A phenylalanine flanked by a leucine and an aspartate marks a stretch of loop near the C-terminal end of the target, a sulfhydryl oxidase from Ecdysozoa. The binder is a helical miniprotein of 71 residues. All structures and outcomes described here are computed, and none has been tested in the laboratory.

Target sequence: MSRPERYTDNDGTFGLFREVNTGNKKPCRACMDFKSWMAQKHGTANMSESSGADHTNENADAASSSRKCDCPLDRDELGRNTWSLLHSIAAYYPDNPPEERRQGVDEFMRSLSVLYPCDYCAKDLKAELKRKPPQTASREALSKWMCDLHNSVNAKLGKQLFDCSLIDQRWKDGWADGRCD

Starting binder sequence: SGQEEAERAEYQERLRKTREMIESLERRLAALEASGSDPEEAEDTREMIEMARRSLAYLEKNGPAAYMANQ

Predicted complex (target, then binder):
């Protein structure tokens, strides 16, 4: 009953991240980091299109180092923007939500797992939603659920985990030391 | 090389931070279990410890080169 699998099913790691550069298809920019995407595209197209005259961000710290000309997002940029949206939805969710809002969260998360433009990112989100459905009874429950979802993904990637007791400081109130003010 | 040294330092810092997080969560869990006042928070803390230990195991298994490739 074993199926041919990448190392993720057999290695005990969750394997959200893997190289997507296989076969003769053009690399999916939303599926890999910018450096890896550029390595696969080297010599086929260049990014020499002018940056234009716009000075939208003269300090590159606020913009990702991979986004030079208001270009399509890579995996990491898309993921950061997606997490920012999801955490904000949770942070401002009602304390006592009507049933329509509860169902709206369930429908939204399911649709995201169908539509997300990184195939195995989307597949992993589907699996996570099946294992731990959104906790929609209150703002606190949804915020904590979202933090746990994010940590589950980060754990599979070996990324730093977030202490979920601090979720409201990060996404709603700002840090207690006032640096967000 | 200086690049290899910097990469190893970053990897070691990630290991250290992950171990510290586990220790902090274990202390929090012990306090929650002793009080018995918030069983949902205790369960959430147990799940976070489990995730952190899986992250640590991944880092230890794969070493600094694999860590840097996933960043």
């Amino acid at each position: 009953m074993s199926r041919p699998e990448r190392y993720t099913d057999n290695d005990g790691t969750f394997g959200l991240f893997r190289e997507v550069n296989t076969g003769n298809k053009k690399p999916c920019r939303a599926c890999m980091d910018f450096k890896s995407w550029m390595a696969q595209k080297h010599g086929t197209a260049n990014m020499s299109e002018s940056s234009g005259a716009d000075h939208t961000n003269e300090n590159a710290d606020a913009a990702s180092s991979s986004r030079k000309c208001d270009c399509p997002l890579d995996r990491d940029e898309l993921g950061r923007n997606t997490w920012s949206l999801l955490h904000s939805i949770a942070a401002y969710y009602p304390d006592n939500p009507p049933e329509e809002r509860r169902q709206g969260v369930d429908e939204f998360m399911r649709s995201l797992s169908v539509l997300y433009p990184c195939d195995y990112c989307a597949k992993d989100l589907k699996a996570e939603l099946k294992r731990k459905p959104p906790q929609t009874a209150s703002r606190e429950a949804l915020s904590k659920w979202m933090c746990d979802l994010h940590n589950s993904v980060n754990a599979k990637l070996g990324k730093q985990l977030f202490d979920c007791s601090l979720i409201d400081q990060r996404w709603k109130d700002g840090w207690a030391d006032g640096r967000c003010d | 090389s200086g690049q290899e040294e910097a990469e190893r330092a970053e990897y070691q810092e990630r290991l250290r931070k992950t171990r510290e997080m586990i220790e902090s969560l274990e202390r929090r869990l012990a306090a929650l279990e002793a009080s018995g006042s918030d069983p949902e928070e205790a369960e959430d803390t147990r799940e976070m410890i489990e995730m952190a230990r899986r992250s640590l195991a991944y880092l230890e298994k794969n070493g600094p080169a694999a860590y840097m490739a996933n960043q």

Each mutant carries one mutation in the binder and is compared with the baseline, the best design up to that point. The first baseline is the starting design, which the model cannot place on the target with confidence.

K17E, in helix 1, is predicted to bind about as well as the baseline. The charge changes from positive to negative, but neither design has a reliable placement on the target, so no contacts can be assigned. The lysine stays.

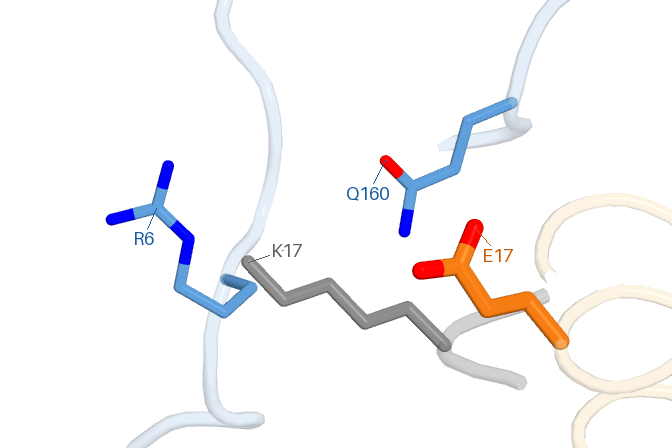
Binder mutation K17E near target R6 and Q160, with the old side chain in gray, the new one in orange and target residues in blue. Here and below, any dashes link polar atoms that lie close in one sampled model; the description keeps to bonds found in a majority of the models.

M51D, in helix 2, is predicted to impair binding. A flexible hydrophobic side chain gives way to a short acidic one that is costly to bury and less favorable in a helix. Either property could matter, but the complex is too uncertain to tell. The methionine is retained.

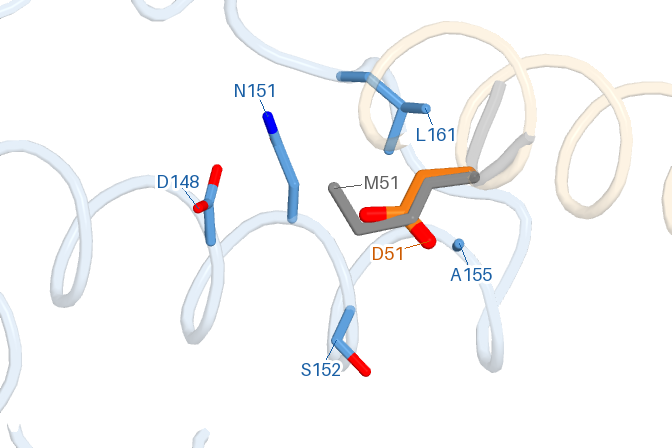
M51D with target D148, N151, S152, A155 and L161, the old binder superimposed on the new pose.

E47L, also in helix 2, is inferior by the score and is dropped. It makes the opposite kind of exchange, from acidic to hydrophobic. The binder's position is unresolved with either residue, so contacts offer no explanation.

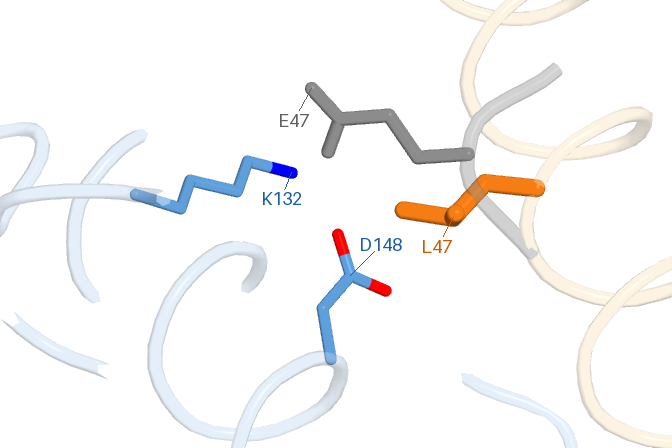
E47L shown with target K132 and D148.

The R28Y mutant is predicted to bind worse. An aromatic ring replaces a long, positively charged side chain in helix 1, and the model still settles on no dependable arrangement of the two proteins. The arginine remains.

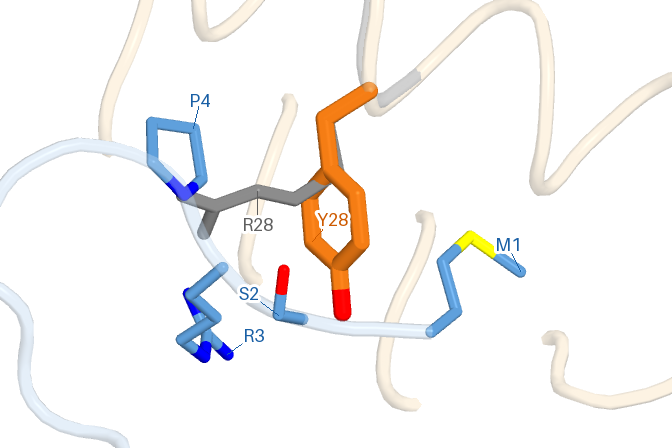
R28Y with target M1, S2, R3 and P4, the old binder superimposed on the new pose.

R14Y, the same exchange earlier in helix 1, is likewise predicted to impair binding. Neither the arginine nor the tyrosine yields a trustworthy interface, and the starting design continues as the baseline.

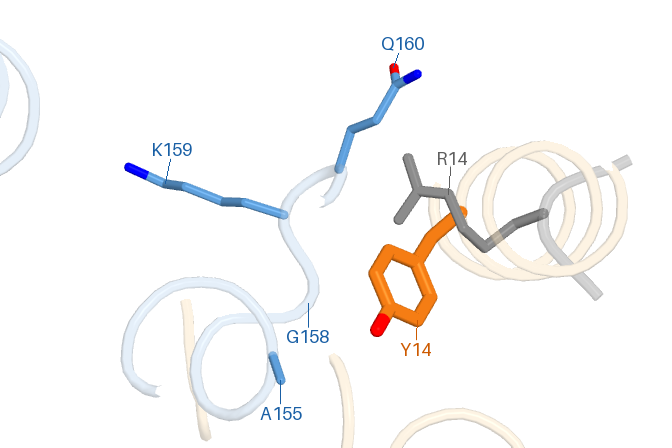
R14Y beside target A155, G158, K159 and Q160.

Y67K, in helix 3, leaves the score essentially unchanged. Trading a ring for a charged chain does not resolve where the binder sits, and the mutation is not adopted.

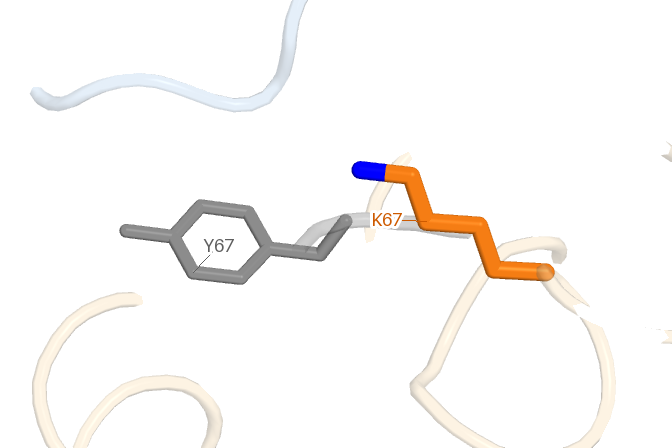
Y67K, with the old binder superimposed on the new pose and no target residue close enough to draw.

R14Q is predicted to improve binding and becomes the baseline. The binder now has a credible position on the target, with Q14 resting against target Q160. Tyrosine also removes the charge here and fares worse, so neutrality alone is not the explanation. The position probably suits a modestly sized amide, which can both donate and accept hydrogen bonds next to another glutamine.

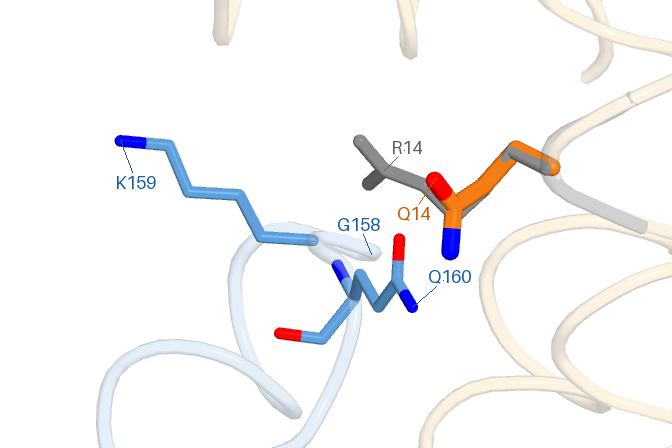
R14Q with target G158, K159 and Q160, the old binder superimposed on the new pose.

The Q3L mutant is predicted to bind much like the new baseline. Q3, at the beginning of helix 1, forms a hydrogen bond with target T56, whereas leucine makes no persistent contact with the target. That bond appears to contribute little, since its loss goes almost unnoticed. The baseline keeps Q3.

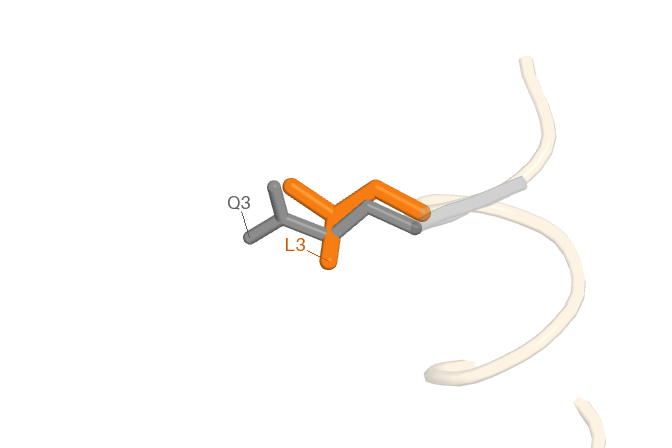
Q3L, with the old binder superimposed on the new pose and no target residue within drawing range.

M21F, in helix 1, is predicted to bind far better and is carried forward. Methionine lies against target L161, F162 and D163, and phenylalanine meets the same residues. The gain therefore seems to come from the quality of the fit. A flat, rigid ring can cover more of this partly hydrophobic loop and gives up less freedom of motion on binding than a flexible methionine.

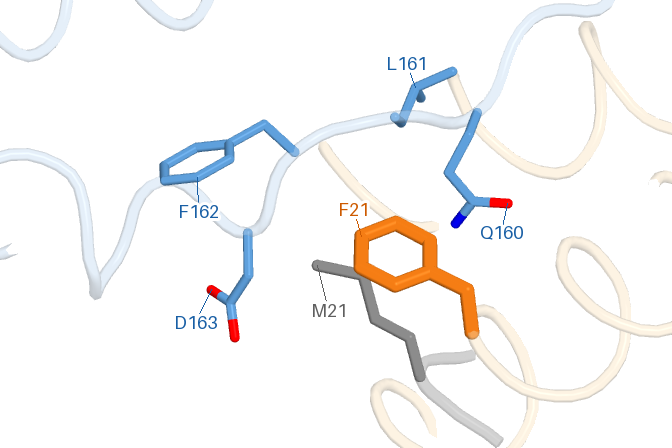
M21F alongside target Q160, L161, F162 and D163.

F21Y is far inferior by the score. The only addition is a hydroxyl at the tip of the ring, yet the packing on target L161, F162 and D163 gives way to a complex that the model can no longer define. A plausible reading is that the hydroxyl lacks either room or a hydrogen-bonding partner. F21 is kept.

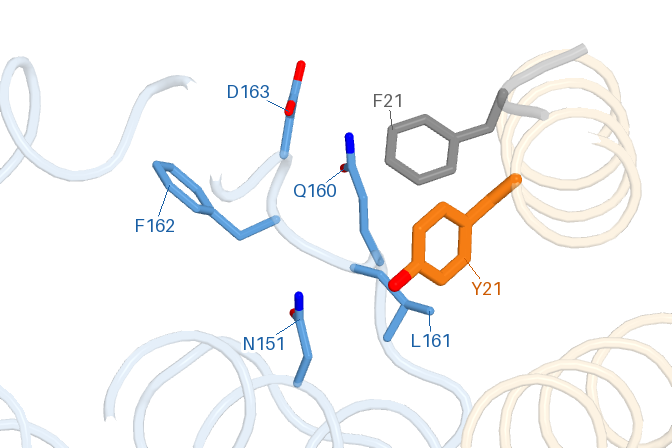
F21Y with target N151, Q160, L161, F162 and D163.

S55Y, in helix 2, is predicted to impair binding severely and is rejected. The serine sits against target A155 and hydrogen bonds to the backbone of target K159, while the tyrosine mutant has no reliable placement. A serine that reaches the target's main chain implies a close approach, which probably leaves no space for a ring.

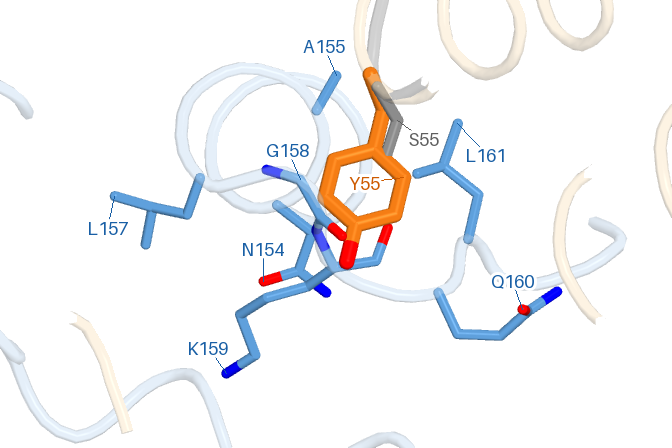
S55Y with target N154, A155 and L157 through L161, the mutant superimposed on the earlier design's pose.

The R54Q mutant is predicted to bind better and takes over as the baseline. In helix 2, the arginine only grazes target S152 and A155, whereas the glutamine settles against A155. Elsewhere, the backbone of binder N70 gains a hydrogen bond to target K159. A shorter, neutral side chain may let the binder seat more closely, and it avoids placing a positive charge near target K156.

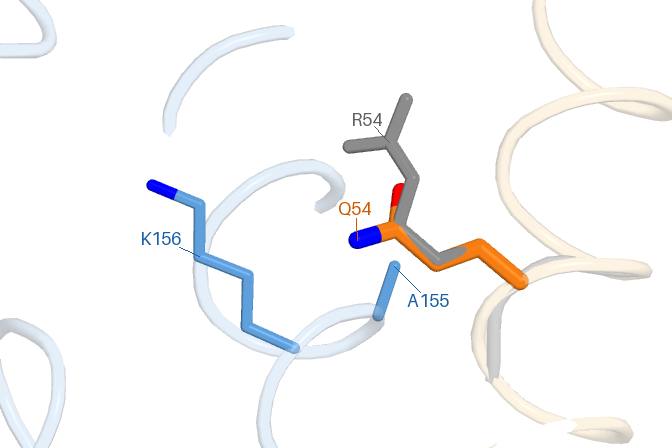
R54Q with target A155 and K156, the old binder superimposed on the new pose.

N70Y, in helix 3, is predicted to bind worse. The asparagine lies against target L157 and hydrogen bonds to its backbone. Tyrosine still touches L157, reaches target F17 as well, and preserves the bond from the binder's backbone to target K159, but the hydrogen bond to L157 disappears. The added hydrophobic contact apparently does not make up for that polar one, and N70 stays.

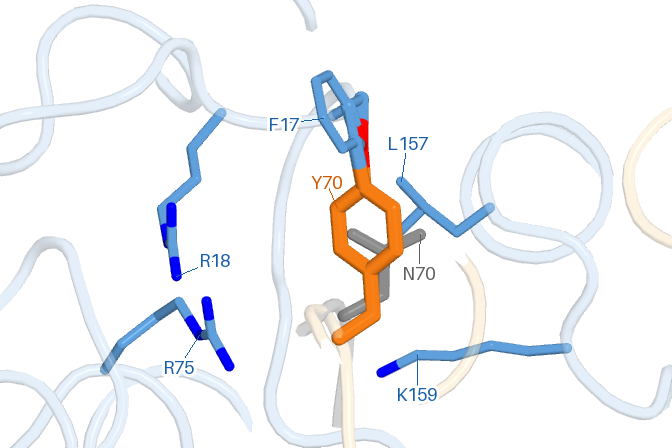
N70Y among target F17, R18, R75, L157 and K159.

F21M, which restores the original residue in a binder that now carries Q54, is much inferior by the score. Methionine keeps contact with target L161 and D163 but loses F162, and the backbone hydrogen bond from binder N70 to target K159 also goes. This suggests that the phenylalanine both engages the target's aromatic residue and steadies the binder as a whole. It remains in the baseline.

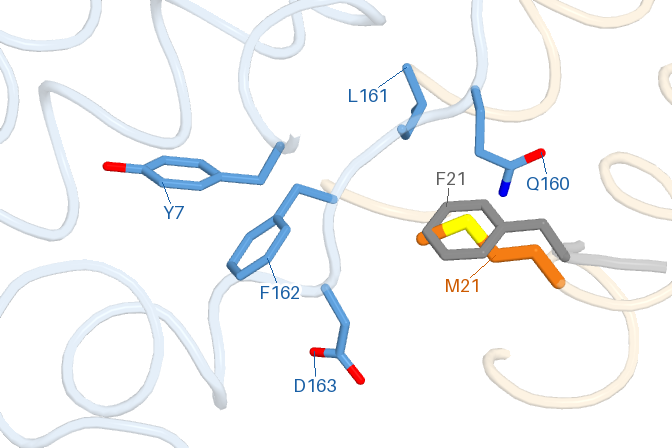
F21M with target Y7, Q160, L161, F162 and D163.

R28N is predicted to bind far worse and is discarded. In the baseline, R28 forms a salt bridge with target D163 and a hydrogen bond with target S165. With asparagine, the model loses confidence in the complex. Asparagine is uncharged and probably too short to reach these partners. Tyrosine, tried earlier in the starting design, also lacks the charge, so both results are consistent with a need for a long, basic side chain.

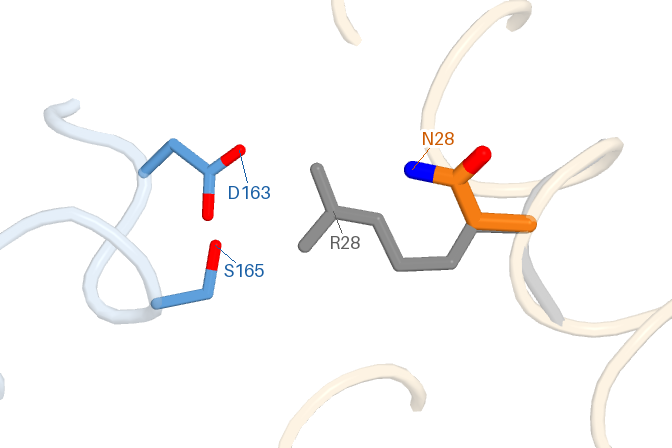
R28N with target D163 and S165, the mutant superimposed on the earlier design's pose.

M48F, in helix 2, is predicted to impair binding greatly. The methionine fits against target D163 and C164, and no dependable interface survives its replacement. Although the same exchange is favorable at position 21, this spot may require a slender chain that can bend around the target loop. M48 is retained.

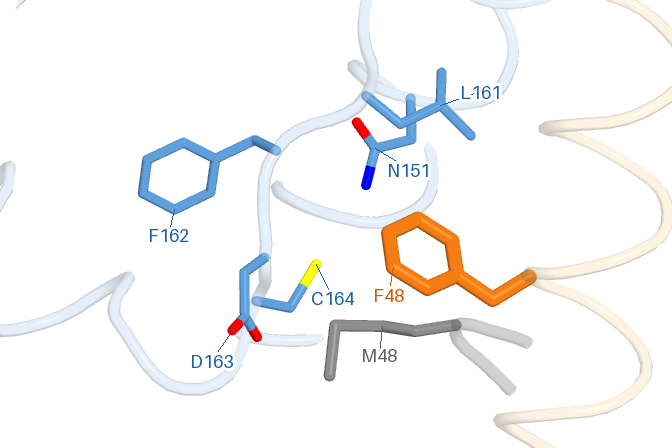
M48F with target N151, L161, F162, D163 and C164.

The Q71F mutant, altered in the binder's C-terminal tail, is far inferior by the score. The backbone of Q71 hydrogen bonds to target R75, while phenylalanine loses that bond and leans on target K159 instead. Binder S55 gains a hydrogen bond to the backbone of target G158, but binder E47 loses its salt bridge with target K144. These distant changes suggest that the ring shifts the binder at a net cost, and the mutation is not kept.

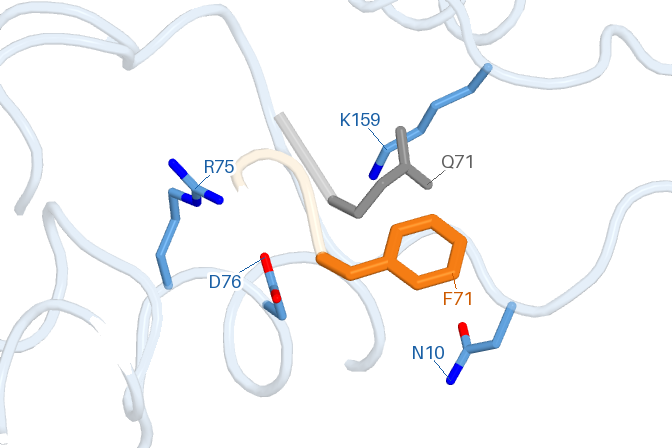
Q71F with target N10, R75, D76 and K159.

M48K is predicted to bind much worse. The methionine's contacts with target D163 and C164 again give way to an uncertain complex, even though lysine is unbranched and might have paired with the aspartate. Together with M48F, this suggests that the position needs a side chain that is both flexible and nonpolar. The baseline is unchanged.

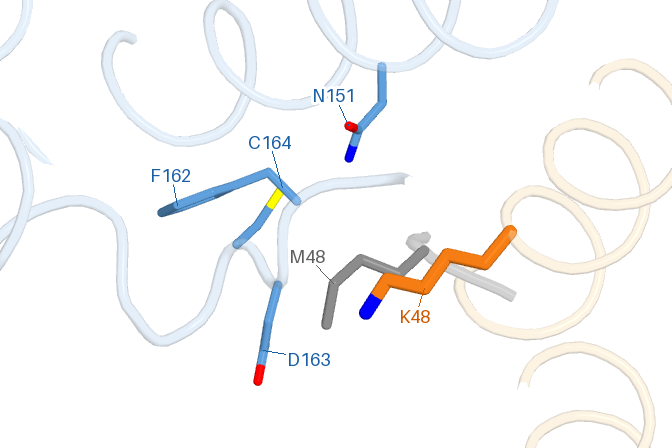
M48K with target N151, F162, D163 and C164.

The best design combines R14Q, M21F and R54Q. It is predicted to bind far better than the starting design, and its interface is modelled with confidence.

Final binder sequence: SGQEEAERAEYQEQLRKTREFIESLERRLAALEASGSDPEEAEDTREMIEMARQSLAYLEKNGPAAYMANQ

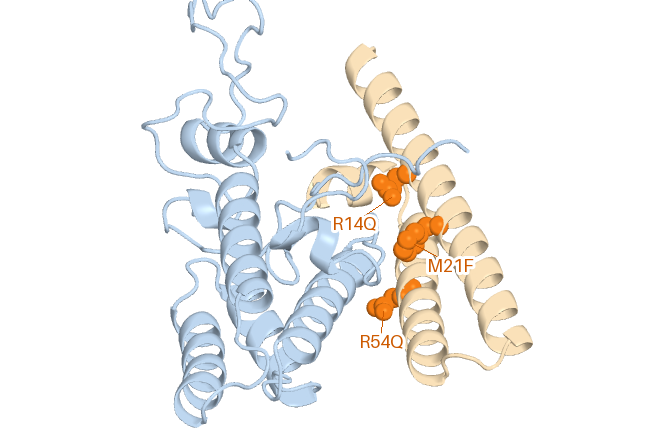
The whole final complex, with the target in pale blue, the binder in pale orange and the side chains that differ from the start as orange spheres.

The predictions favor a binder that covers the target loop from G158 to S165 and the helix just before it. On binder helix 1, they favor phenylalanine at 21 against target L161, F162 and D163, with a polar residue to either side. Glutamine at 14 hydrogen bonds to target Q160 in the final model, and arginine at 28 engages target D163 and S165.

On helix 2, the predictions favor flexible methionine at 48 against target D163 and C164, neutral glutamine at 54 on target A155, and small serine at 55 by the backbone of target K159. Binder M51 rests on target N151 and S152, while D44 and E47 form salt bridges with target K144. These contacts may explain why M51D and E47L fare poorly, although E47 also lies near the like charge of target D148. Binder A52, Y58 and L59 add packing on target L161, L157 and G158, but their preferences are untested. At the C terminus, asparagine at 70 and glutamine at 71 are favored, with hydrogen bonds to target L157, K159 and R75.

The predictions disfavor methionine or tyrosine at 21, lysine at 48, loss of the arginine at 28, and the aromatic residues tried at 14, 48, 55, 70 and 71. Among the positions tested, only 21 gains from a new ring.